Scientist: How does a nanobody grip a surface where charged side chains alternate with leucines, and helices give way to loops? The target is the oxytetracycline polyketide synthase acyl carrier protein from Actinomycetes.

Target sequence: MTTRELLSLDDLRRILREAAGDDDTVDIDGDILDTPFVELGFDSLAILETVSRVSREFSVALPDEVVERCDTPRAFLEDVNRTLTGV

Starting nanobody: QVQLVESGGGSVQAGGSLRLSCAASGRTFSLLVMAWFRQAPGKERENVAVILFDIDSTYYAESVKGRFTISRDNAKNTVYLQMNSLKPEDTAVYYCAADEPSGRGSVSLDNLKYWGQGTQVTVSS

In silico complex, binder last:
Amino acid sequence: MTTRELLSLDDLRRILREAAGDDDTVDIDGDILDTPFVELGFDSLAILETVSRVSREFSVALPDEVVERCDTPRAFLEDVNRTLTGV
Amino acid sequence: QVQLVESGGGSVQAGGSLRLSCAASGRTFSLLVMAWFRQAPGKERENVAVILFDIDSTYYAESVKGRFTISRDNAKNTVYLQMNSLKPEDTAVYYCAADEPSGRGSVSLDNLKYWGQGTQVTVSS
Repeated sequence: MTTRELLSLDDLRRILREAAGDDDTVDIDGDILDTPFVELGFDSLAILETVSRVSREFSVALPDEVVERCDTPRAFLEDVNRTLTGV
Repeated sequence: QVQLVESGGGSVQAGGSLRLSCAASGRTFSLLVMAWFRQAPGKERENVAVILFDIDSTYYAESVKGRFTISRDNAKNTVYLQMNSLKPEDTAVYYCAADEPSGRGSVSLDNLKYWGQGTQVTVSS
């Protein structure tokens, strides 16, 4: 199935929680769009796991460089959705 | 229920500009995405531009990048398509479409729920 689905902020919240595993202290329900992932409590490994989950769920190839260039949820959403809507 | 009404279509010479509008009405509070599609005679309908409301991000087909701009009126559920440097190959019926998030929070561009009636754009050489 090759359905073009777009990642919303609520999708990202869900996936970040899944990537955080059993860490219930991570608070991502608020206004997180412009807060760096590091300040939200996510290290590079957790963000790589997030990229992996997005790749699988949305059937999109995302290079590991996404971690380096997307410091915030806003940057991540824009980068991923540009890939999902691109040629 | 959501209703979409396009306006602003018409005829223009190559190199000209047009601005399309899509006004959404009804139960619009849950809409996540609005998009423009077009269909030329004898061709399949294609996505032209997309705007996501949760972060106001925009995306464009390669054939229109740099020439078309999708935008949103912050006070209303109205989106626009500013079409500059028009070419004869832009001739098509342009449709506005919209959808709500799925139960998973995503939206599919291949299966949008709400569609307008279309507005004709004709670009003559």

Colleague: It has to cover the hydrophobic groups while leaving the polar ones with partners. All structures and binding effects here are predicted by computation, not measured. Numbering runs sequentially along each chain, with no antibody scheme.

Scientist: What do the swaps L32F and T58D do?

Colleague: Together they are predicted to improve binding, and become the running best. In CDR1, Leu32 touches target Ser8, while the broader Phe32 also reaches target Leu6, plausibly burying more hydrophobic surface. Position 58 in CDR2 makes no stable contact either way. Binder Tyr59 also gains a hydrogen bond to the target's Glu78 backbone.

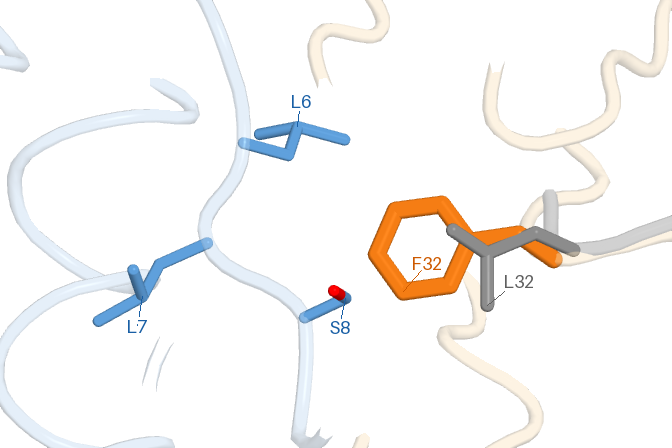
L32F beside target Leu6, Leu7 and Ser8, with the old side chain gray, the new one orange and target residues blue. Dashes in these pictures mark polar contacts in a single prediction; the text follows the consensus of the predictions, so the two can differ.

Scientist: What about D54T with Y59L, in CDR2?

Colleague: That variant scores far below the running best, and no reliable binding arrangement emerges. Asp54 hydrogen-bonds to the target's Leu9 backbone. Tyr59, besides its own hydrogen bond, lies against target Asn81, Arg82, Thr85 and Val87. Either swap could be responsible.

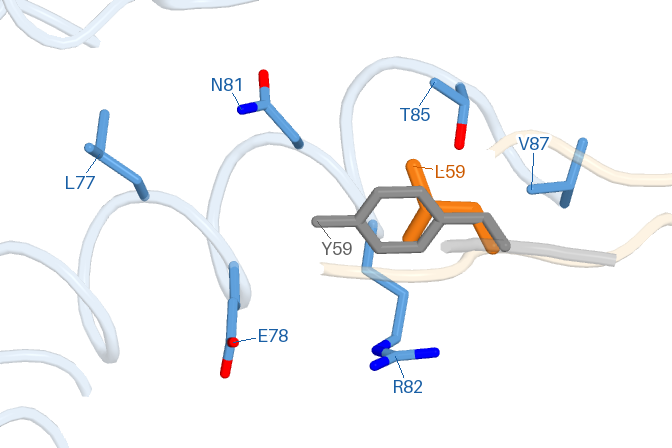
Y59L with target Glu78, Asn81, Arg82 and Thr85.

Scientist: And S106R with S108N, in CDR3?

Colleague: The pair outperforms the running best in silico and is kept. Ser106 only touches target Glu5. Arg106 forms salt bridges with target Glu5 and Glu57 and rests on Phe58, which probably outweighs repulsion from the target's nearby Arg14. Position 108 trades a hydrogen bond to the target's Arg4 backbone for packing against Glu5.

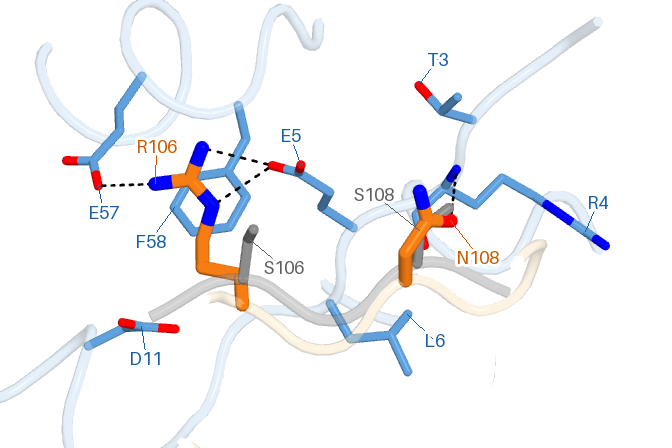
S106R and S108N with target Arg4, Glu5, Glu57 and Phe58.

Scientist: How does L52Y with Y59F fare?

Colleague: It is predicted to impair binding severely, leaving the docking uncertain. Leu52 in CDR2 sits against target Asn81, where tyrosine may be too bulky. Phe59 lacks the hydroxyl needed to bond to the target's Glu78 backbone. The two effects can't be separated.

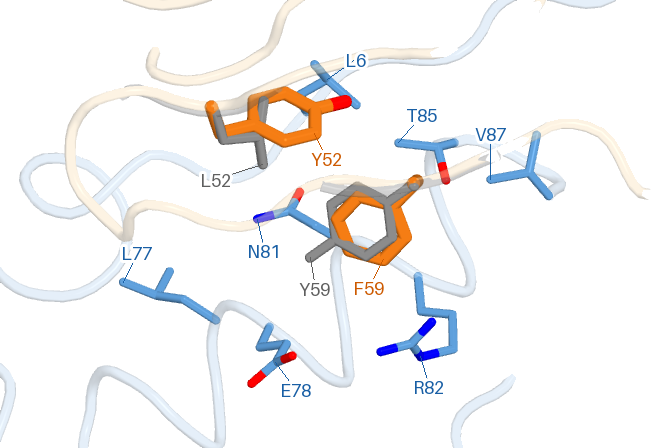
L52Y and Y59F laid onto the earlier design's pose, with target Leu6, Glu78 and Asn81.

Scientist: R106L on its own?

Colleague: It underperforms badly in silico. Leucine loses the salt bridges to target Glu5 and Glu57 and finds no lasting contact, even with Phe58. This suggests the position needs arginine's reach and charge.

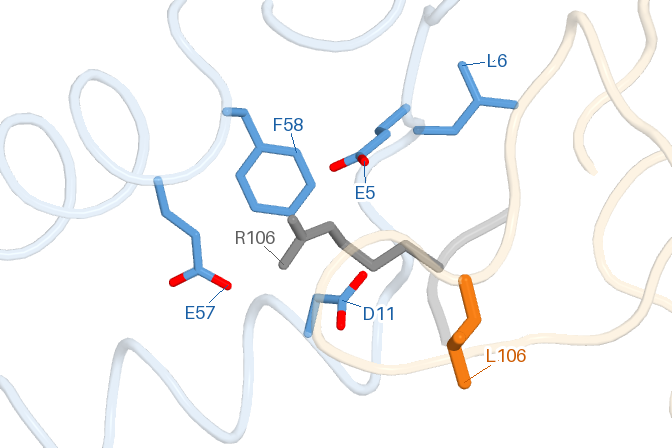
R106L with target Glu5, Glu57 and Phe58.

Scientist: What happens with L52G and Y59I?

Colleague: They score far below the running best, with no trustworthy placement on the target. Glycine removes the side chain touching target Asn81, and isoleucine has neither tyrosine's flat ring nor its hydroxyl. Both losses may matter.

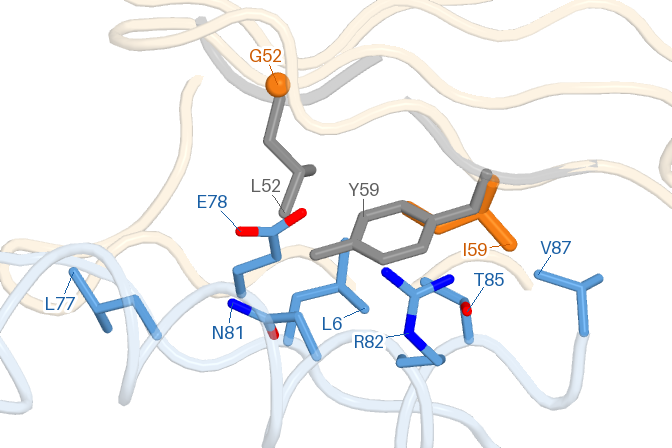
L52G and Y59I laid onto the earlier design's pose, with target Leu6, Glu78 and Asn81.

Scientist: And L52I alone?

Colleague: This swap is predicted to improve binding and carries forward. Ile52 keeps leucine's contact with target Asn81 and adds Leu6. The two side chains are isomers, so the earlier branch point presumably fits better. Binder Asn47, in the framework, also settles against target Arg4, though binder Asp54 loses its hydrogen bond.

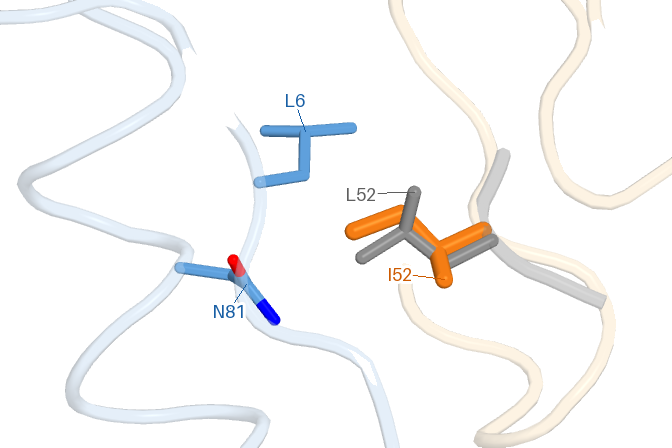
L52I with target Leu6 and Asn81.

Scientist: What of F32M with Y59P?

Colleague: That variant scores below the running best, and the nanobody shifts. Met32 retains target Leu6 but not Ser8. Pro59 touches target Thr85 and Val87, giving up Asn81, Arg82 and the bond to Glu78. Binder Phe53 picks up target Arg74 and Leu77, apparently too little compensation.

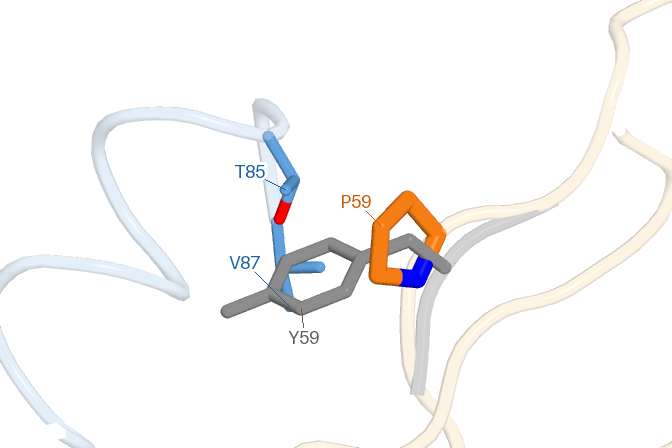
Y59P with target Thr85 and Val87, the old binder laid onto the new pose.

Scientist: F32I together with D110G?

Colleague: Predicted binding is greatly impaired. Ile32 holds neither target Leu6 nor Ser8, both of which phenylalanine covers. In CDR3, Gly110 loses aspartate's salt bridge to target Arg4 and merely grazes that region. Either loss could be costly.

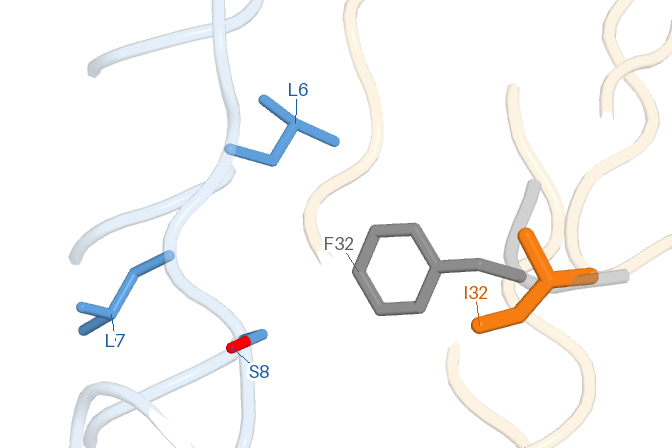
F32I with target Leu6, Leu7 and Ser8.

Scientist: What does V33I do in CDR1?

Colleague: It underperforms in silico by a wide margin. Val33 packs against target Leu6, yet the larger isoleucine hardly reaches it, and binder Asn47 loses target Arg4 and Val87. Perhaps the extra carbon disturbs a snug fit.

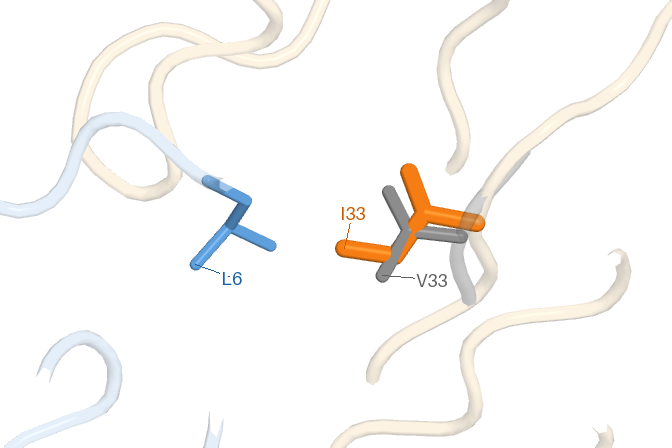
V33I with target Leu6.

Scientist: And Y59S with N108R?

Colleague: They score far below the running best, and no dependable complex is predicted. Serine keeps a hydroxyl but is probably too short to span the target helix as tyrosine does. Arg108 replaces a residue touching target Glu5, which is also close to binder Arg106. Neither swap can be blamed alone.

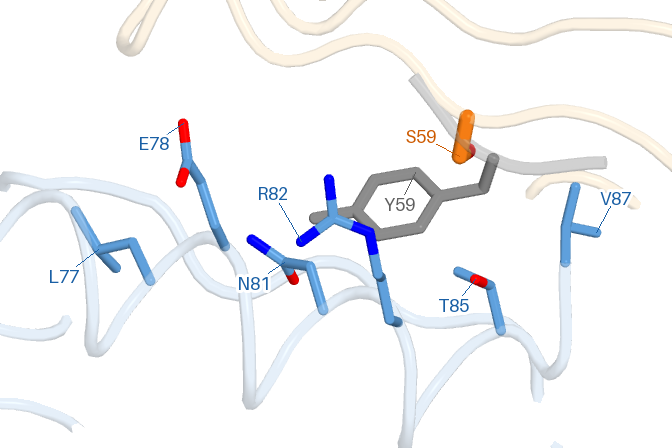
Y59S with target Glu78, Asn81, Arg82 and Thr85.

Scientist: How about F32E and D110E?

Colleague: These are predicted to impair binding sharply. Glu110 preserves the salt bridge and packing with target Arg4, whereas Glu32 loses target Leu6 and Ser8. A charge replacing the ring beside a leucine seems the likelier culprit, although binder Asn47 also lets go of Arg4.

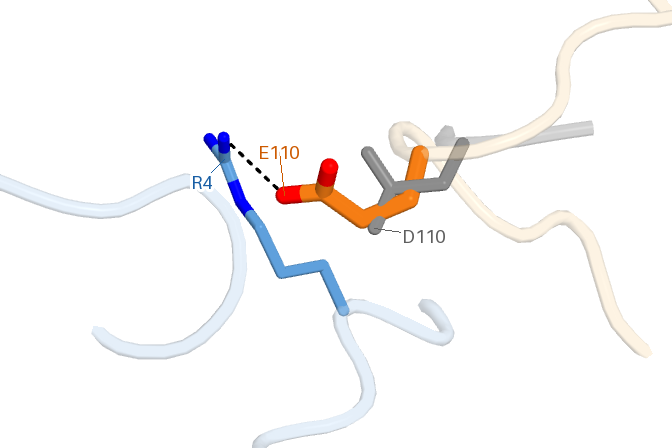
D110E with target Arg4.

Scientist: S57A with P101L?

Colleague: This variant scores above the running best and replaces it. In CDR2, Ala57 touches target Glu78 just as serine does. In CDR3, Pro101 has no stable contact, but Leu101 reaches target Ser8. Binder Tyr59 also now packs against Glu78. Added packing may explain the gain, though the credit can't be divided.

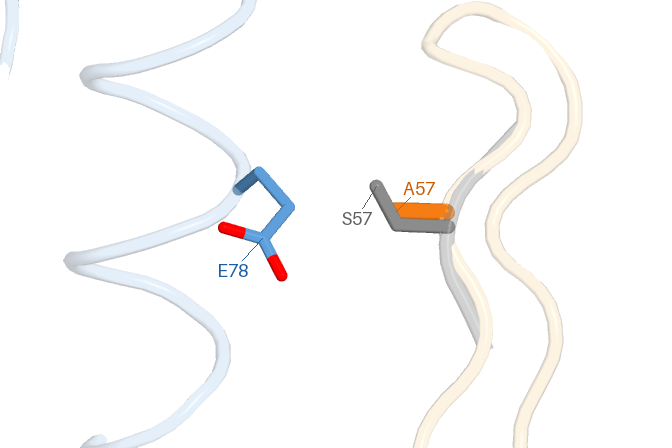
S57A with target Glu78.

Scientist: What comes of I52T and D56N?

Colleague: In silico they underperform heavily. Ile52 contacts target Leu6 and Asn81, while the smaller, polar threonine only brushes Leu6. Binder Val33 loses Leu6 too. Asp56 in CDR2 scarcely touches target Arg74, and Asn56 has no settled partner, so lost packing looks the more probable cause.

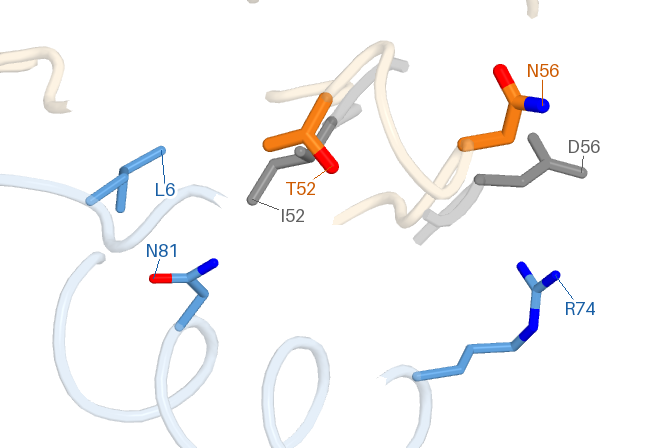
I52T and D56N with target Leu6, Arg74 and Asn81.

Scientist: And L101V with L109F?

Colleague: The pair scores far below the running best. The shorter Val101 almost loses target Ser8. Phe109 in CDR3 keeps leucine's backbone hydrogen bond with target Arg4 and its packing on Arg4, Leu6 and Thr85. However, binder Ile52 loses Leu6 and Tyr59 loses Thr85, so the ring may displace neighbors. The contacts only partly explain the drop.

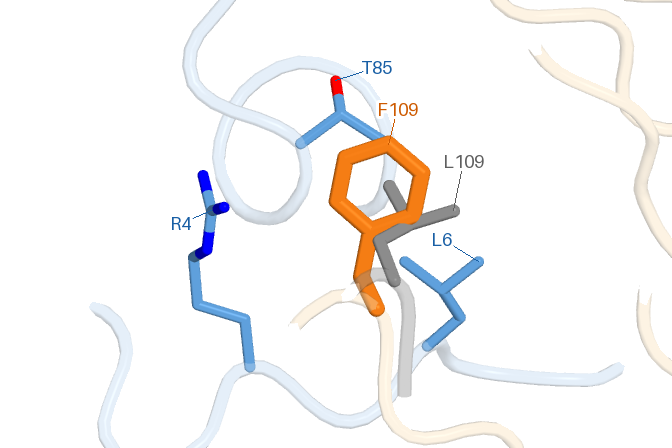
L109F with target Arg4, Leu6 and Thr85.

Scientist: What about D58T with D110N?

Colleague: It scores about level, so the running best stays. Position 58 still has no stable contact. Asn110 exchanges aspartate's salt bridge for a hydrogen bond to target Arg4, and bonds to the backbone of Thr2 instead of Arg4. Neutral hydrogen bonds can apparently stand in for the charge.

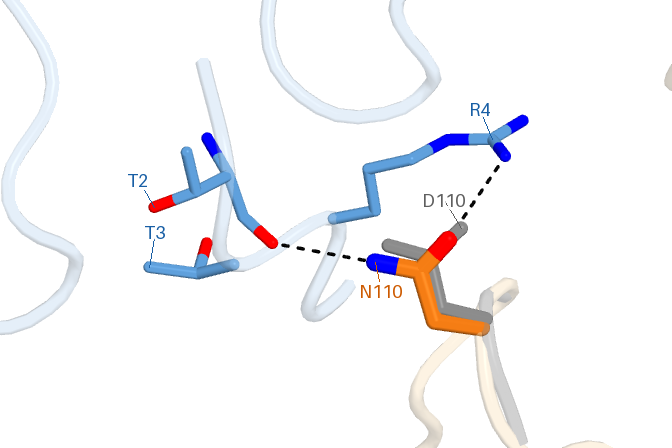
D110N with target Thr2, Thr3 and Arg4.

Scientist: V107P and L109E?

Colleague: They are predicted to impair binding drastically, with no credible docked structure. Binder Val107 and Leu109 pair backbone to backbone with target Leu6 and Arg4, respectively. Proline has no amide hydrogen to donate, and glutamate would put a charge where leucine packs against Leu6. Either could disrupt that pairing.

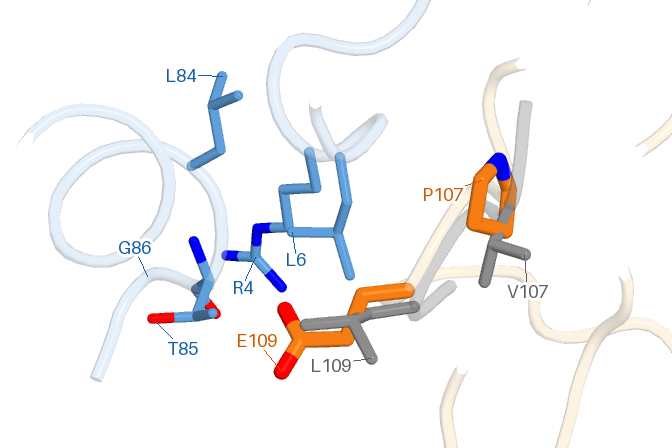
V107P and L109E with target Arg4, Leu6 and Thr85.

Scientist: Which design comes out best overall?

Colleague: The one combining L32F, L52I, S57A, T58D, P101L, S106R and S108N. It scores far above the start, with a confidently predicted interface.

Final nanobody: QVQLVESGGGSVQAGGSLRLSCAASGRTFSLFVMAWFRQAPGKERENVAVIIFDIDADYYAESVKGRFTISRDNAKNTVYLQMNSLKPEDTAVYYCAADELSGRGRVNLDNLKYWGQGTQVTVSS

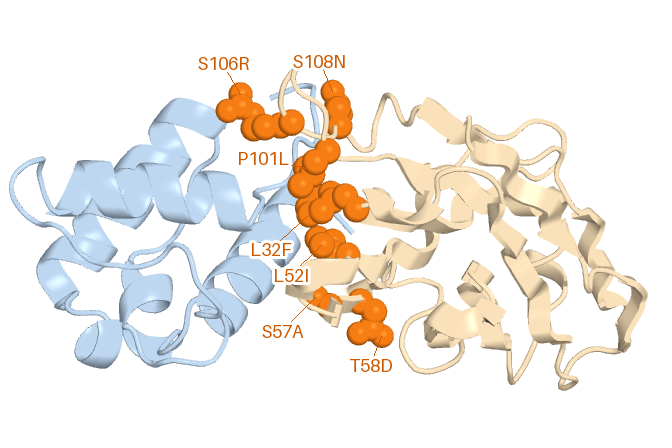
The final complex, target pale blue and binder pale orange, with side chains that differ from the start as orange spheres.

Scientist: So what does this target want from a binder?

Colleague: The predictions favor well-fitted hydrophobic side chains around target Leu6 and Ser8: Phe32, Val33, Ile52, Leu101 and Leu109. They favor CDR3 backbone pairing through positions 107 and 109, Arg106 reaching target Glu5 and Glu57, and aspartate or asparagine at 110 facing target Arg4. Tyr59 spans the target helix from Glu78 to Thr85, and every variant replacing it scores lower, though each carries another swap.

They argue against leucine at 106 and extra bulk at 33. Less certainly, since these swaps come in pairs, they argue against charged or polar residues in the hydrophobic cluster and proline in the paired backbone.